# A nanobody against an arginine-rich face of a bacterial transcriptional regulator

The most distinctive residue of this site is a loop arginine that the starting nanobody meets with a leucine, a tyrosine and an aspartate at once. It belongs to the target, a bacterial transcriptional regulator. Every structure and outcome here is computed rather than measured.

The target, possibly one domain of the full protein: MTGQRTPTVDRGEQAERELGRLLEVGPFAEALRAAIRARGLGLERIRYRLRGRGTSLSLATLSHWQSGRCRPERPESLQALRYLEEILRVPDGSLRRLLGPPRSRGQYHQPAPPLG

The starting nanobody: EVQLVESGGGVVQPGGSLRLSCAASGFTGSTLLSYWYRQAAGIERELIAAIFRSGTTFYVDSVKGRFTISRDNSENTMYLQMNSLRAEDTGLYYCARDDLVEDPGSGDYDFYDSWGQGTLVTVSS

Computed backbone of the complex, before any changes:
């Protein structure tokens, strides 16, 4: 039975060991990636489960969240993230709390925000 | 077909202990993720504890330090030891597991989730 391990299963075990720390301290992208790897689901399966909860999310968006290219900020994306925590079997709020304050959306050339 | 049977629920005083068991039969998958949910009246099911294939465990904050999930792979049985029970622990406790099945065409994994019928825990007084 040696050599029956797949790369996804091997990465899953390592991700499981790191997940507790990443859910505590982030960053969001690494914690999400570890949660997905620990769960062992492909992204299409995750999208299917999200659709069962009335939420639609593209493969590109899920990939960009994992790489840190973008993060959920809109209300519908934050709701999708709540369902994603359930699908990934992590505690409620554990990924959301890693997001920090919302950023301005659609303001590509905006200078530093005013002090508030 | 996987069947899950919970046992060990009952009525207990605050501060008491219960041990829930979840026996699985009909298993055909290769990797197990096992977990306990609970449902109080009028509330959605909440994940409370999980054990991954590696043996790594997670708990929500409300049960951490009081509940322990464990598994006996040789008997295909999962347990939840519940200590220092409180009134807010009252609810229907479900065991669940995901069997990971490799898609032969892509090498990707999917899961088939199985749920028990639930066992009632009442912490009264």
């Amino acid at each position: 039975m040696t050599g029956q391990r797949t790369p996804t299963v091997d990465r899953g075990e390592q991700a499981e060991r790191e997940l507790g720390r990443l859910l505590e301290v982030g960053p969001f992208a690494e914690a999400l990636r570890a949660a997905i790897r620990a769960r062992g689901l492909g992204l299409e399966r995750i999208r299917y489960r999200l659709r069962g909860r009335g939420t639609s999310l593209s493969l590109a968006t899920l990939s960009h969240w994992q790489s840190g290219r973008c993060r959920p900020e809109r209300p519908e994306s934050l709701q999708a993230l709540r369902y994603l925590e359930e699908i990934l079997r992590v505690p409620d709020g554990s990924l959301r709390r890693l997001l920090g304050p919302p950023r301005s959306r659609g303001q590509y050339h905006q200078p530093a925000p005013p002090l508030g | 077909e996987v069947q899950l049977v919970e046992s060990g629920g009952g009525v207990v005083q605050p501060g008491g202990s219960l041990r829930l068991s979840c026996a699985a039969s009909g298993f055909t998958g290769s990797t197990l993720l096992s977990y306990w949910y609970r449902q109080a009246a009028g509330i959605e099911r909440e994940l409370i504890a999980a054990i991954f294939r590696s043996g790594t465990t997670f708990y929500v904050d409300s049960v951490k330090g009081r509940f322990t999930i464990s598994r006996d792979n040789s008997e295909n049985t999962m347990y939840l030891q519940m200590n220092s029970l409180r009134a807010e622990d009252t609810g229907l406790y479900y065991c669940a597991r995901d069997d990971l099945v490799e898609d032969p065409g892509s090498g990707d994994y999917d899961f088939y989730d199985s749920w028990g019928q639930g066992t009632l825990v009442t912490v009264s007084s």

Numbering is sequential along each chain, with no antibody scheme, and all mutations are in the binder. That arginine is target R89, and its binder partners are L33 and Y35 in CDR1 and D98 in CDR3. CDR2 lies against the helix carrying target E16, CDR3 also meets target R39, L41, R45 and R49, and the framework covers target V90 and P91.

## The CDRs across the site

The first step combines Y35L, T56K, Y59N and F111Y. Y35 hydrogen-bonds to target R89, T56 rests on target E16, Y59 has no steady partner, and F111 lies against target R39, L41 and R49. Our model estimates that the set greatly diminishes binding. The variant cannot be placed reliably, so there are no new contacts to read, though leucine cannot make the tyrosine's hydrogen bond.

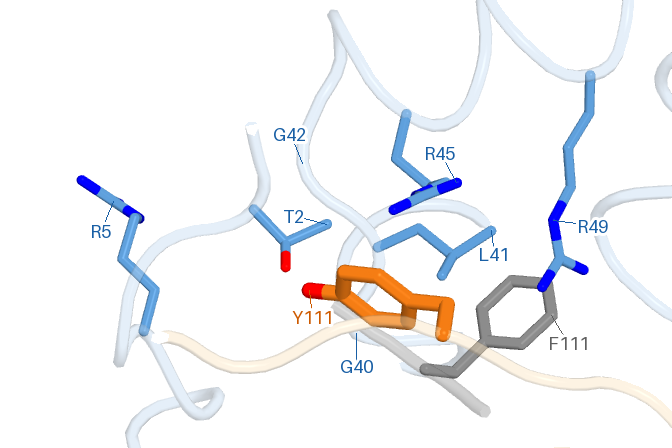
F111Y near target L41, R45 and R49, with the old side chain gray, the new one orange and target residues blue. In every panel, a dashed line is a polar contact in that particular model; the text counts only contacts that most of the models share.

Next come F58A in CDR2 and E102L in CDR3. F58 only grazes target L19 and G20, and E102 makes no lasting contact. The short version of the prediction: likely better binding, and both mutations enter the running best. A58 sits against target P91, while framework E44 gains a salt bridge to target R82 and framework E46 meets target D92, despite their like charges. Removing a poorly used ring may let the framework settle closer, but E102L could also contribute.

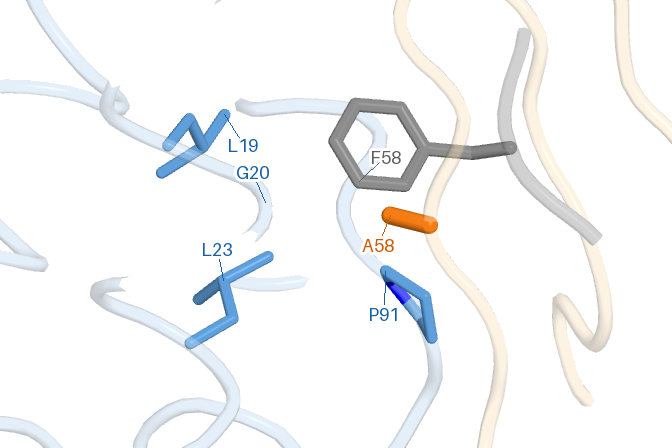
F58A beside target L19, G20, L23 and P91.

T56Q and F111Y follow. T56 now hydrogen-bonds to the backbone of target E16, and F111 nestles among target R39, L41, R49 and R89. After these mutations, the binder is predicted to hold the target far more loosely than the running best does, and no dependable pose emerges. F111Y has now appeared in two failures, so its hydroxyl may be awkward here, but both also change position 56.

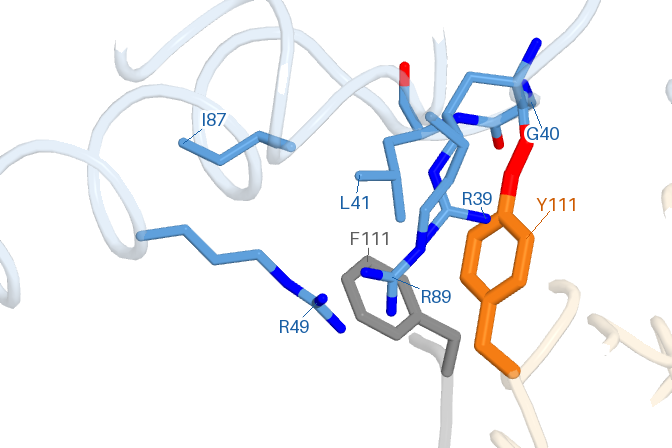
F111Y among target R39, L41, R49 and R89.

## The CDR2 turn and the CDR3 acids

This step makes F52M, S54G, D98F and L100D. F52 covers target E16 and L19, S54 hydrogen-bonds to that glutamate, D98 pairs with target R39 and R89, and L100 has no regular partner. Our model estimates much weaker binding and finds no convincing arrangement. Replacing a carboxylate between two arginines with an uncharged ring is a plausible cause, though the CDR2 mutations may share the blame.

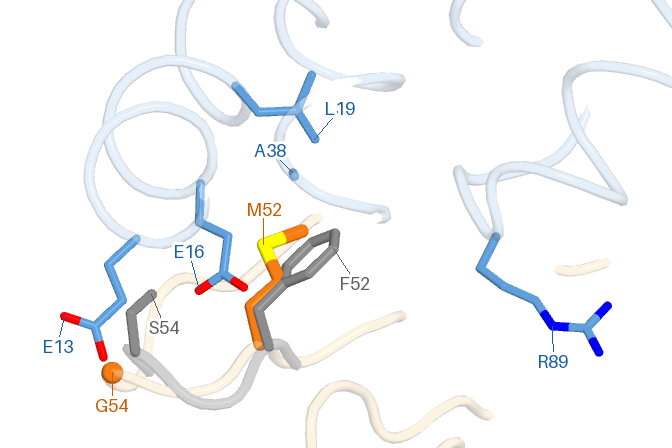
F52M and S54G, laid onto the earlier pose, near target E13, E16 and L19.

Another set is F52K, D98Y, S106D and D110E. Besides the F52 and D98 contacts just described, it alters S106, which hydrogen-bonds to target R45, and D110, which forms salt bridges with target R45 and R49. In short, the prediction is far worse binding, with no trustworthy pose. Acids at 106 and 110 look reasonable near arginines, so I suspect the loss of the ring at 52 or the charge at 98.

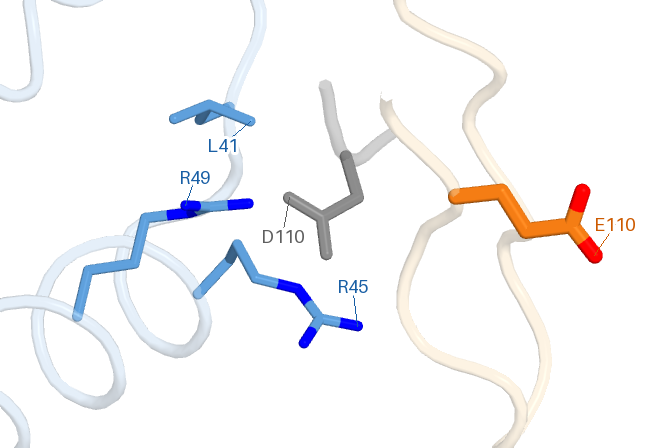
D110E, laid onto the earlier pose, with target L41, R45 and R49.

Y35F, F52D, R53Q and T57H come together. Y35 bonds to target R89, F52 and R53 meet target E16 through packing and a salt bridge respectively, and T57 brushes target G20. The modelled hold is much looser than that of the running best, and the binder's position is uncertain. Adding an acid while removing a base beside a target glutamate probably turns attraction into repulsion.

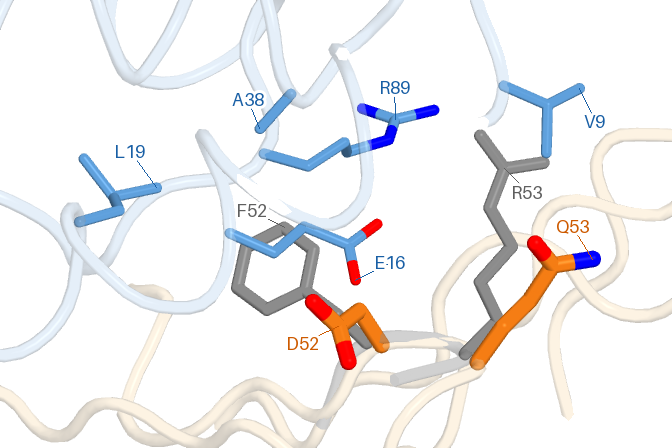
R53Q and F52D, laid onto the earlier pose, near target E16, L19 and A38.

Then come L33F, L100Y, D110T and F111W. L33 leans on target R89, L100 lacks a steady contact, D110 pairs with target R45 and R49, and F111 occupies the patch around target L41. Our model estimates a steep drop in binding and gives no reliable complex. Three side chains grow while a paired charge disappears, so either crowding or lost attraction could be responsible.

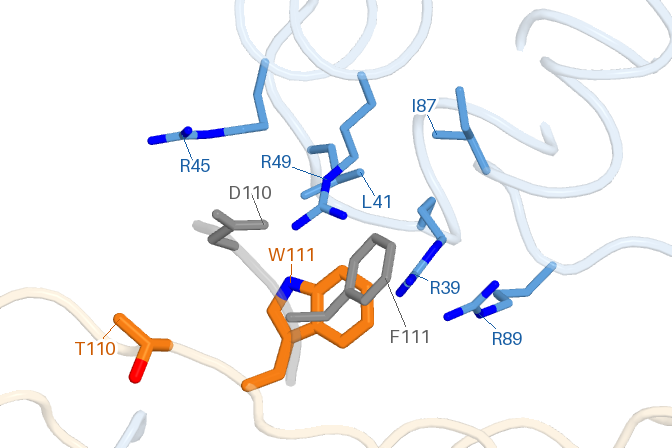
F111W and D110T, laid onto the earlier pose, with target R39, L41, R45 and R49.

## CDR2 between the target's helix and loop

T56H and Y109T replace the threonine bonded to the backbone of target E16 and a CDR3 tyrosine that skims target R5, L41 and R45. The computed verdict: likely worse binding. The pose shifts, with H56 against target G20 and R21. Binder L33 leaves target R89, Y35 loses its hydrogen bond there, and binder E44 loses its salt bridge to target R82. The bulkier histidine may be accommodated at the expense of contacts elsewhere.

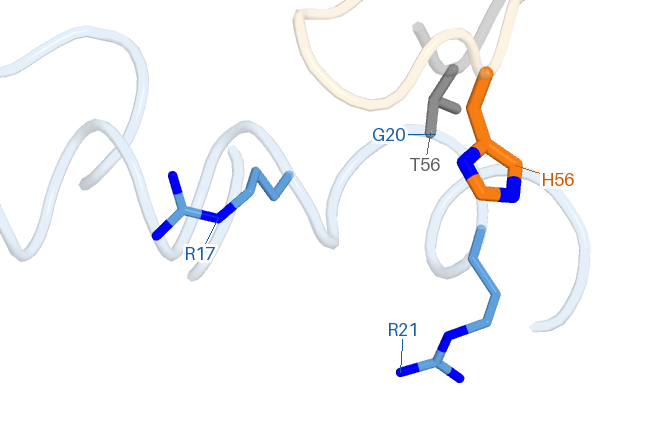
T56H, with the old binder laid onto the new pose, near target R17, G20 and R21.

T57L and A58Y alter two neighbours, the first lightly touching target G20 and the second seated on target P91. With them, the binder is expected to hold far more loosely than the running best, and it has no well-defined placement. This fits the idea that a ring at 58 obstructs close approach, although the leucine's effect cannot be separated.

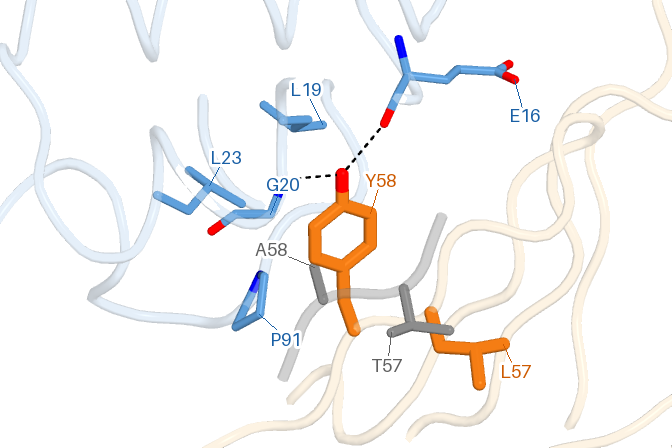
A58Y and T57L beside target L19, G20, L23 and P91.

F52Y adds a hydroxyl to the ring lying on target E16 and L19, while D113E lengthens a CDR3 acid paired with target R89. Our model estimates that the pair greatly boosts binding, and both are carried forward. Y52 stays on target E16 and hydrogen-bonds to the backbone of target R89. E113 bridges target R49 and R89, and binder R53 gains a backbone hydrogen bond to target E16. Each new side chain seems to tie two parts of the site together, so either could account for the gain.

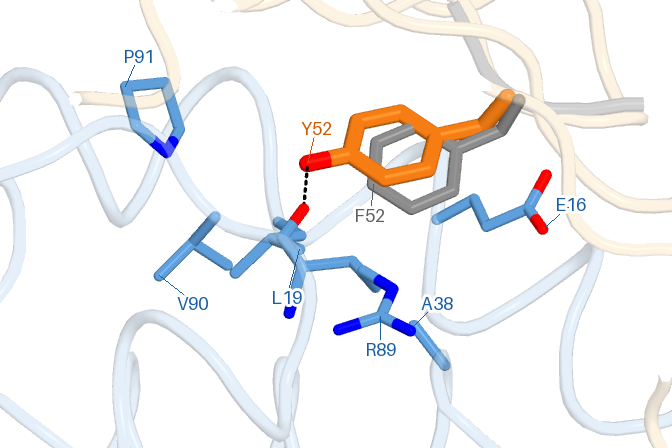
F52Y with target E16, L19 and R89.

The next step pairs Y52F with F111I. Y52 has the backbone bond just described, and F111 at this stage rests on target L41. The short version: likely far worse binding, as modelled. F52 returns to target E16 and L19 without that bond, and I111 touches target R39 and L41. Since E113 remains, the loss suggests that the hydroxyl matters, but removing the ring at 111 may also be costly.

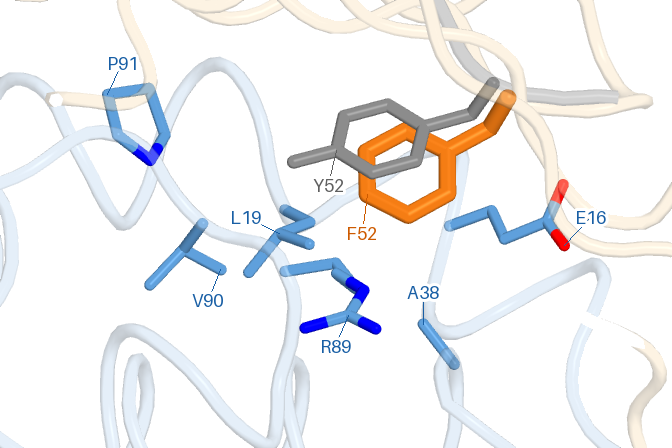
Y52F with target E16, L19 and R89.

S54Y and F111W enlarge the serine hydrogen-bonded to target E16 and the ring on target L41. Afterwards the binder is predicted to hold about as tightly as the running best does, and neither is kept. Y54 spreads over target G12, E13 and E16, retaining its backbone bond, and W111 reaches target R39, L41 and R89. The added contact may merely offset losing the serine's side-chain bond and the salt bridge from binder R53 to target E13.

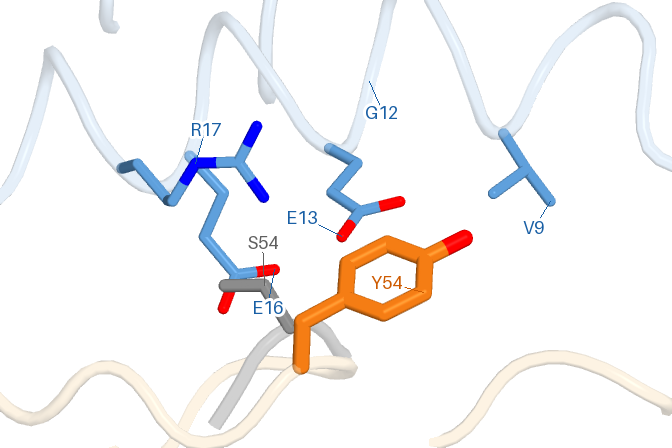
S54Y beside target G12, E13 and E16.

## Around the loop arginine

Y35F and A58S remove the hydroxyl bonded to target R89 and add one to the alanine on target P91. Our model estimates that this diminishes binding. Both residues keep their packing, but position 35 loses its hydrogen bond, binder R53 loses its backbone bond to target E16, and framework E44 comes near the like-charged target E86. The missing hydroxyl is the simplest explanation, though not an isolated one.

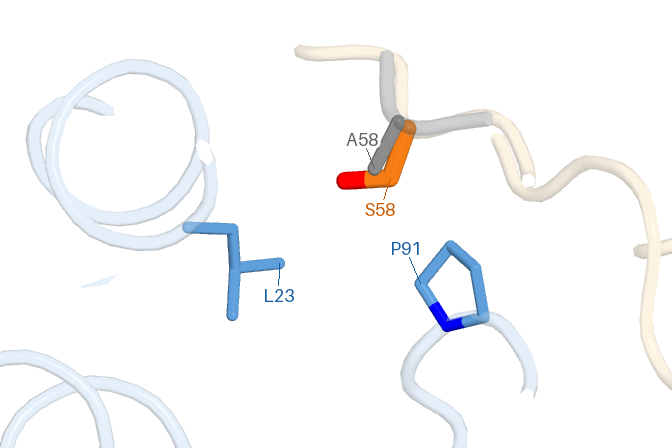
A58S next to target L23 and P91.

L33A and Y35R change two CDR1 residues that lie against target R89. In brief, much worse binding is predicted. A33 loses steady contact, and R35 sits against the target arginine, positive charge beside positive charge. Repulsion and reduced packing probably act together.

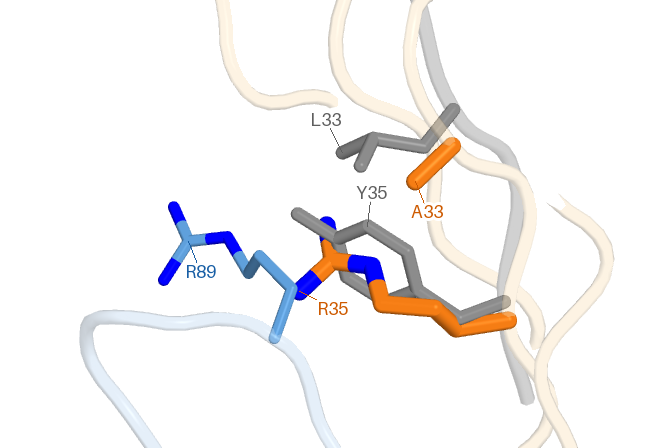
Y35R and L33A around target R89.

R53I and D110F replace an arginine that pairs with target E13 and bonds through its backbone to target E16, and an aspartate with no steady contact in the current pose. The computed grip is far looser than that of the running best, with no credible docking. Both mutations remove charges that complement this surface in other poses or in this one, which may explain the loss.

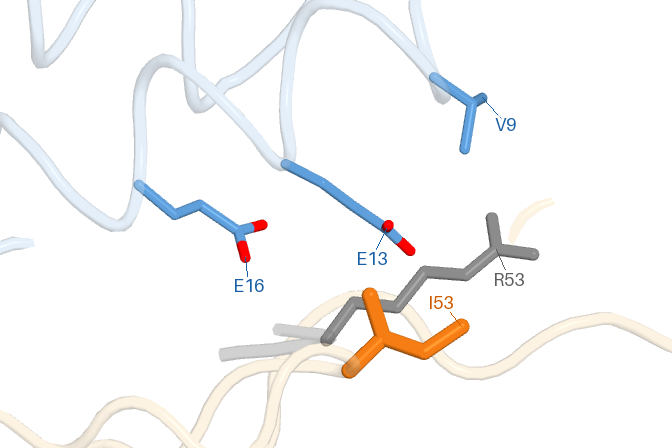
R53I, laid onto the earlier pose, near target V9, E13 and E16.

Y35H arrives with G107R. The tyrosine lies along target R89 and bonds to it, while the CDR3 glycine has no consistent partner. Our model estimates sharply diminished binding and leaves the pose unresolved. Histidine may be too short to reproduce the bond, and another arginine in CDR3 may be unwelcome near so basic a surface.

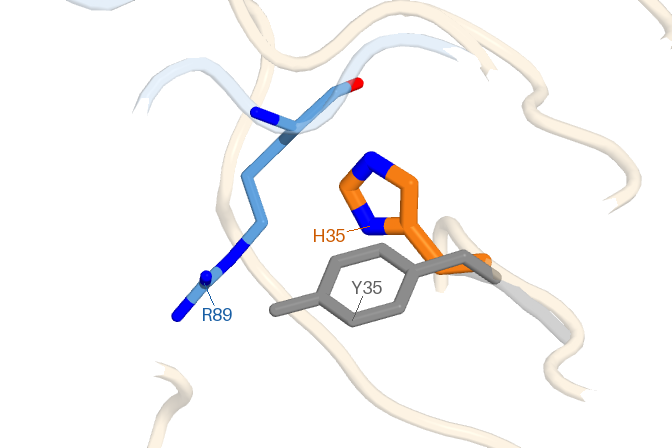
Y35H, laid onto the earlier pose, beside target R89.

## The margins of the contact patches

L32Y changes a CDR1 residue without a lasting contact, and A50D a CDR2 residue that just reaches target R89. The prediction in short: likely far worse binding. No secure pose results, and the contacts do not explain why. An acid near an arginine sounds attractive, but a charge in a space sized for alanine could be costly.

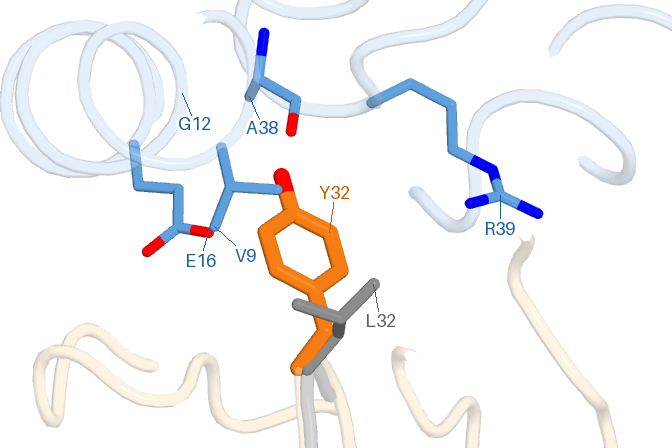
L32Y, laid onto the earlier pose, near target V9, E16, A38 and R39.

T56V comes with L100P, L102Y and D103V in CDR3. T56 rests on target E16, L100 grazes target V9, and the other two have no steady partners. After these mutations, the binder is predicted to hold more tightly than the running best does, and all four are kept. V56 contacts target E16 and R17, V103 brushes target R45, and P100 and Y102 make no stable contact. Framework Y37 takes over from Y35 in hydrogen-bonding to target R89, and the backbone of F111 bonds to target R49. Binder L33 leaves target R89, and R53 loses its salt bridge to target E13. Valine keeps threonine's shape and proline may reshape CDR3, but no single mutation can be credited.

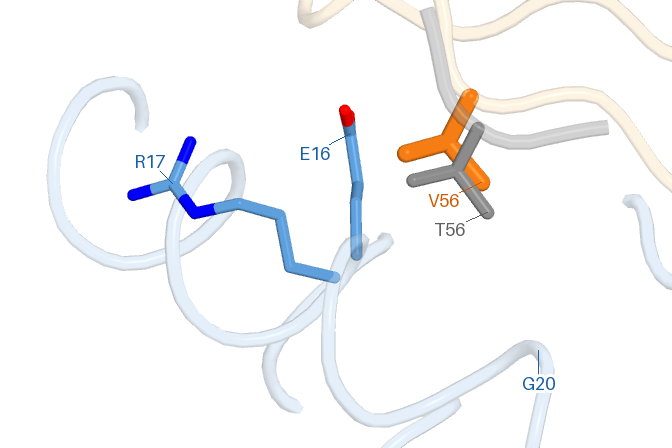
T56V beside target E16, R17 and G20.

## The whole interface

That last variant is the overall best, with far better predicted binding than the start and a confidently modelled interface. It carries F52Y, T56V, F58A, L100P, E102Y (by way of leucine), D103V and D113E.

Its sequence: EVQLVESGGGVVQPGGSLRLSCAASGFTGSTLLSYWYRQAAGIERELIAAIYRSGVTAYVDSVKGRFTISRDNSENTMYLQMNSLRAEDTGLYYCARDDPVYVPGSGDYDFYESWGQGTLVTVSS

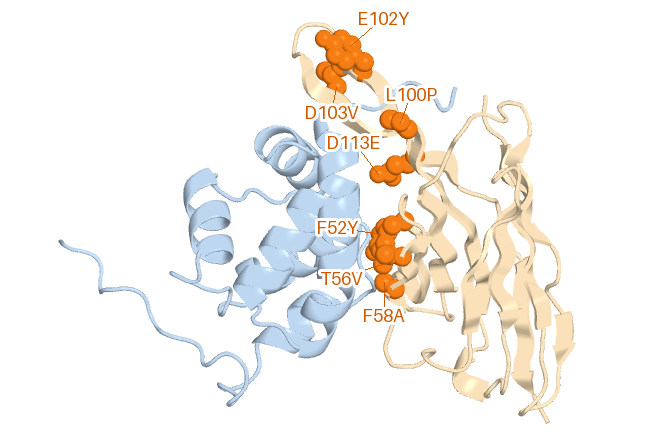
The final complex, target pale blue and binder pale orange, with side chains that differ from the start as orange spheres.

Because mutations always come in groups here, preferences at single positions remain inferences. The predictions favor surrounding target R89 with tyrosines and acids: binder Y35 and Y37 against it, Y52 bonded to its backbone, and D98 and E113 linking it to target R39 and R49. Binder D110 complements target R45 and R49, and phenylalanine at 111 covers target R39 and L41, with tryptophan tolerated in one setting.

In CDR2 they favor backbone hydrogen bonds from 53 and 54 to target E16, a compact branched residue at 56, and alanine at 58, where the neighbouring framework lies on the loop around target P91. They disfavor designs that replace Y35, put a charge at 52 or a ring at 58, enlarge 56, or strip the acids from 98 and 110.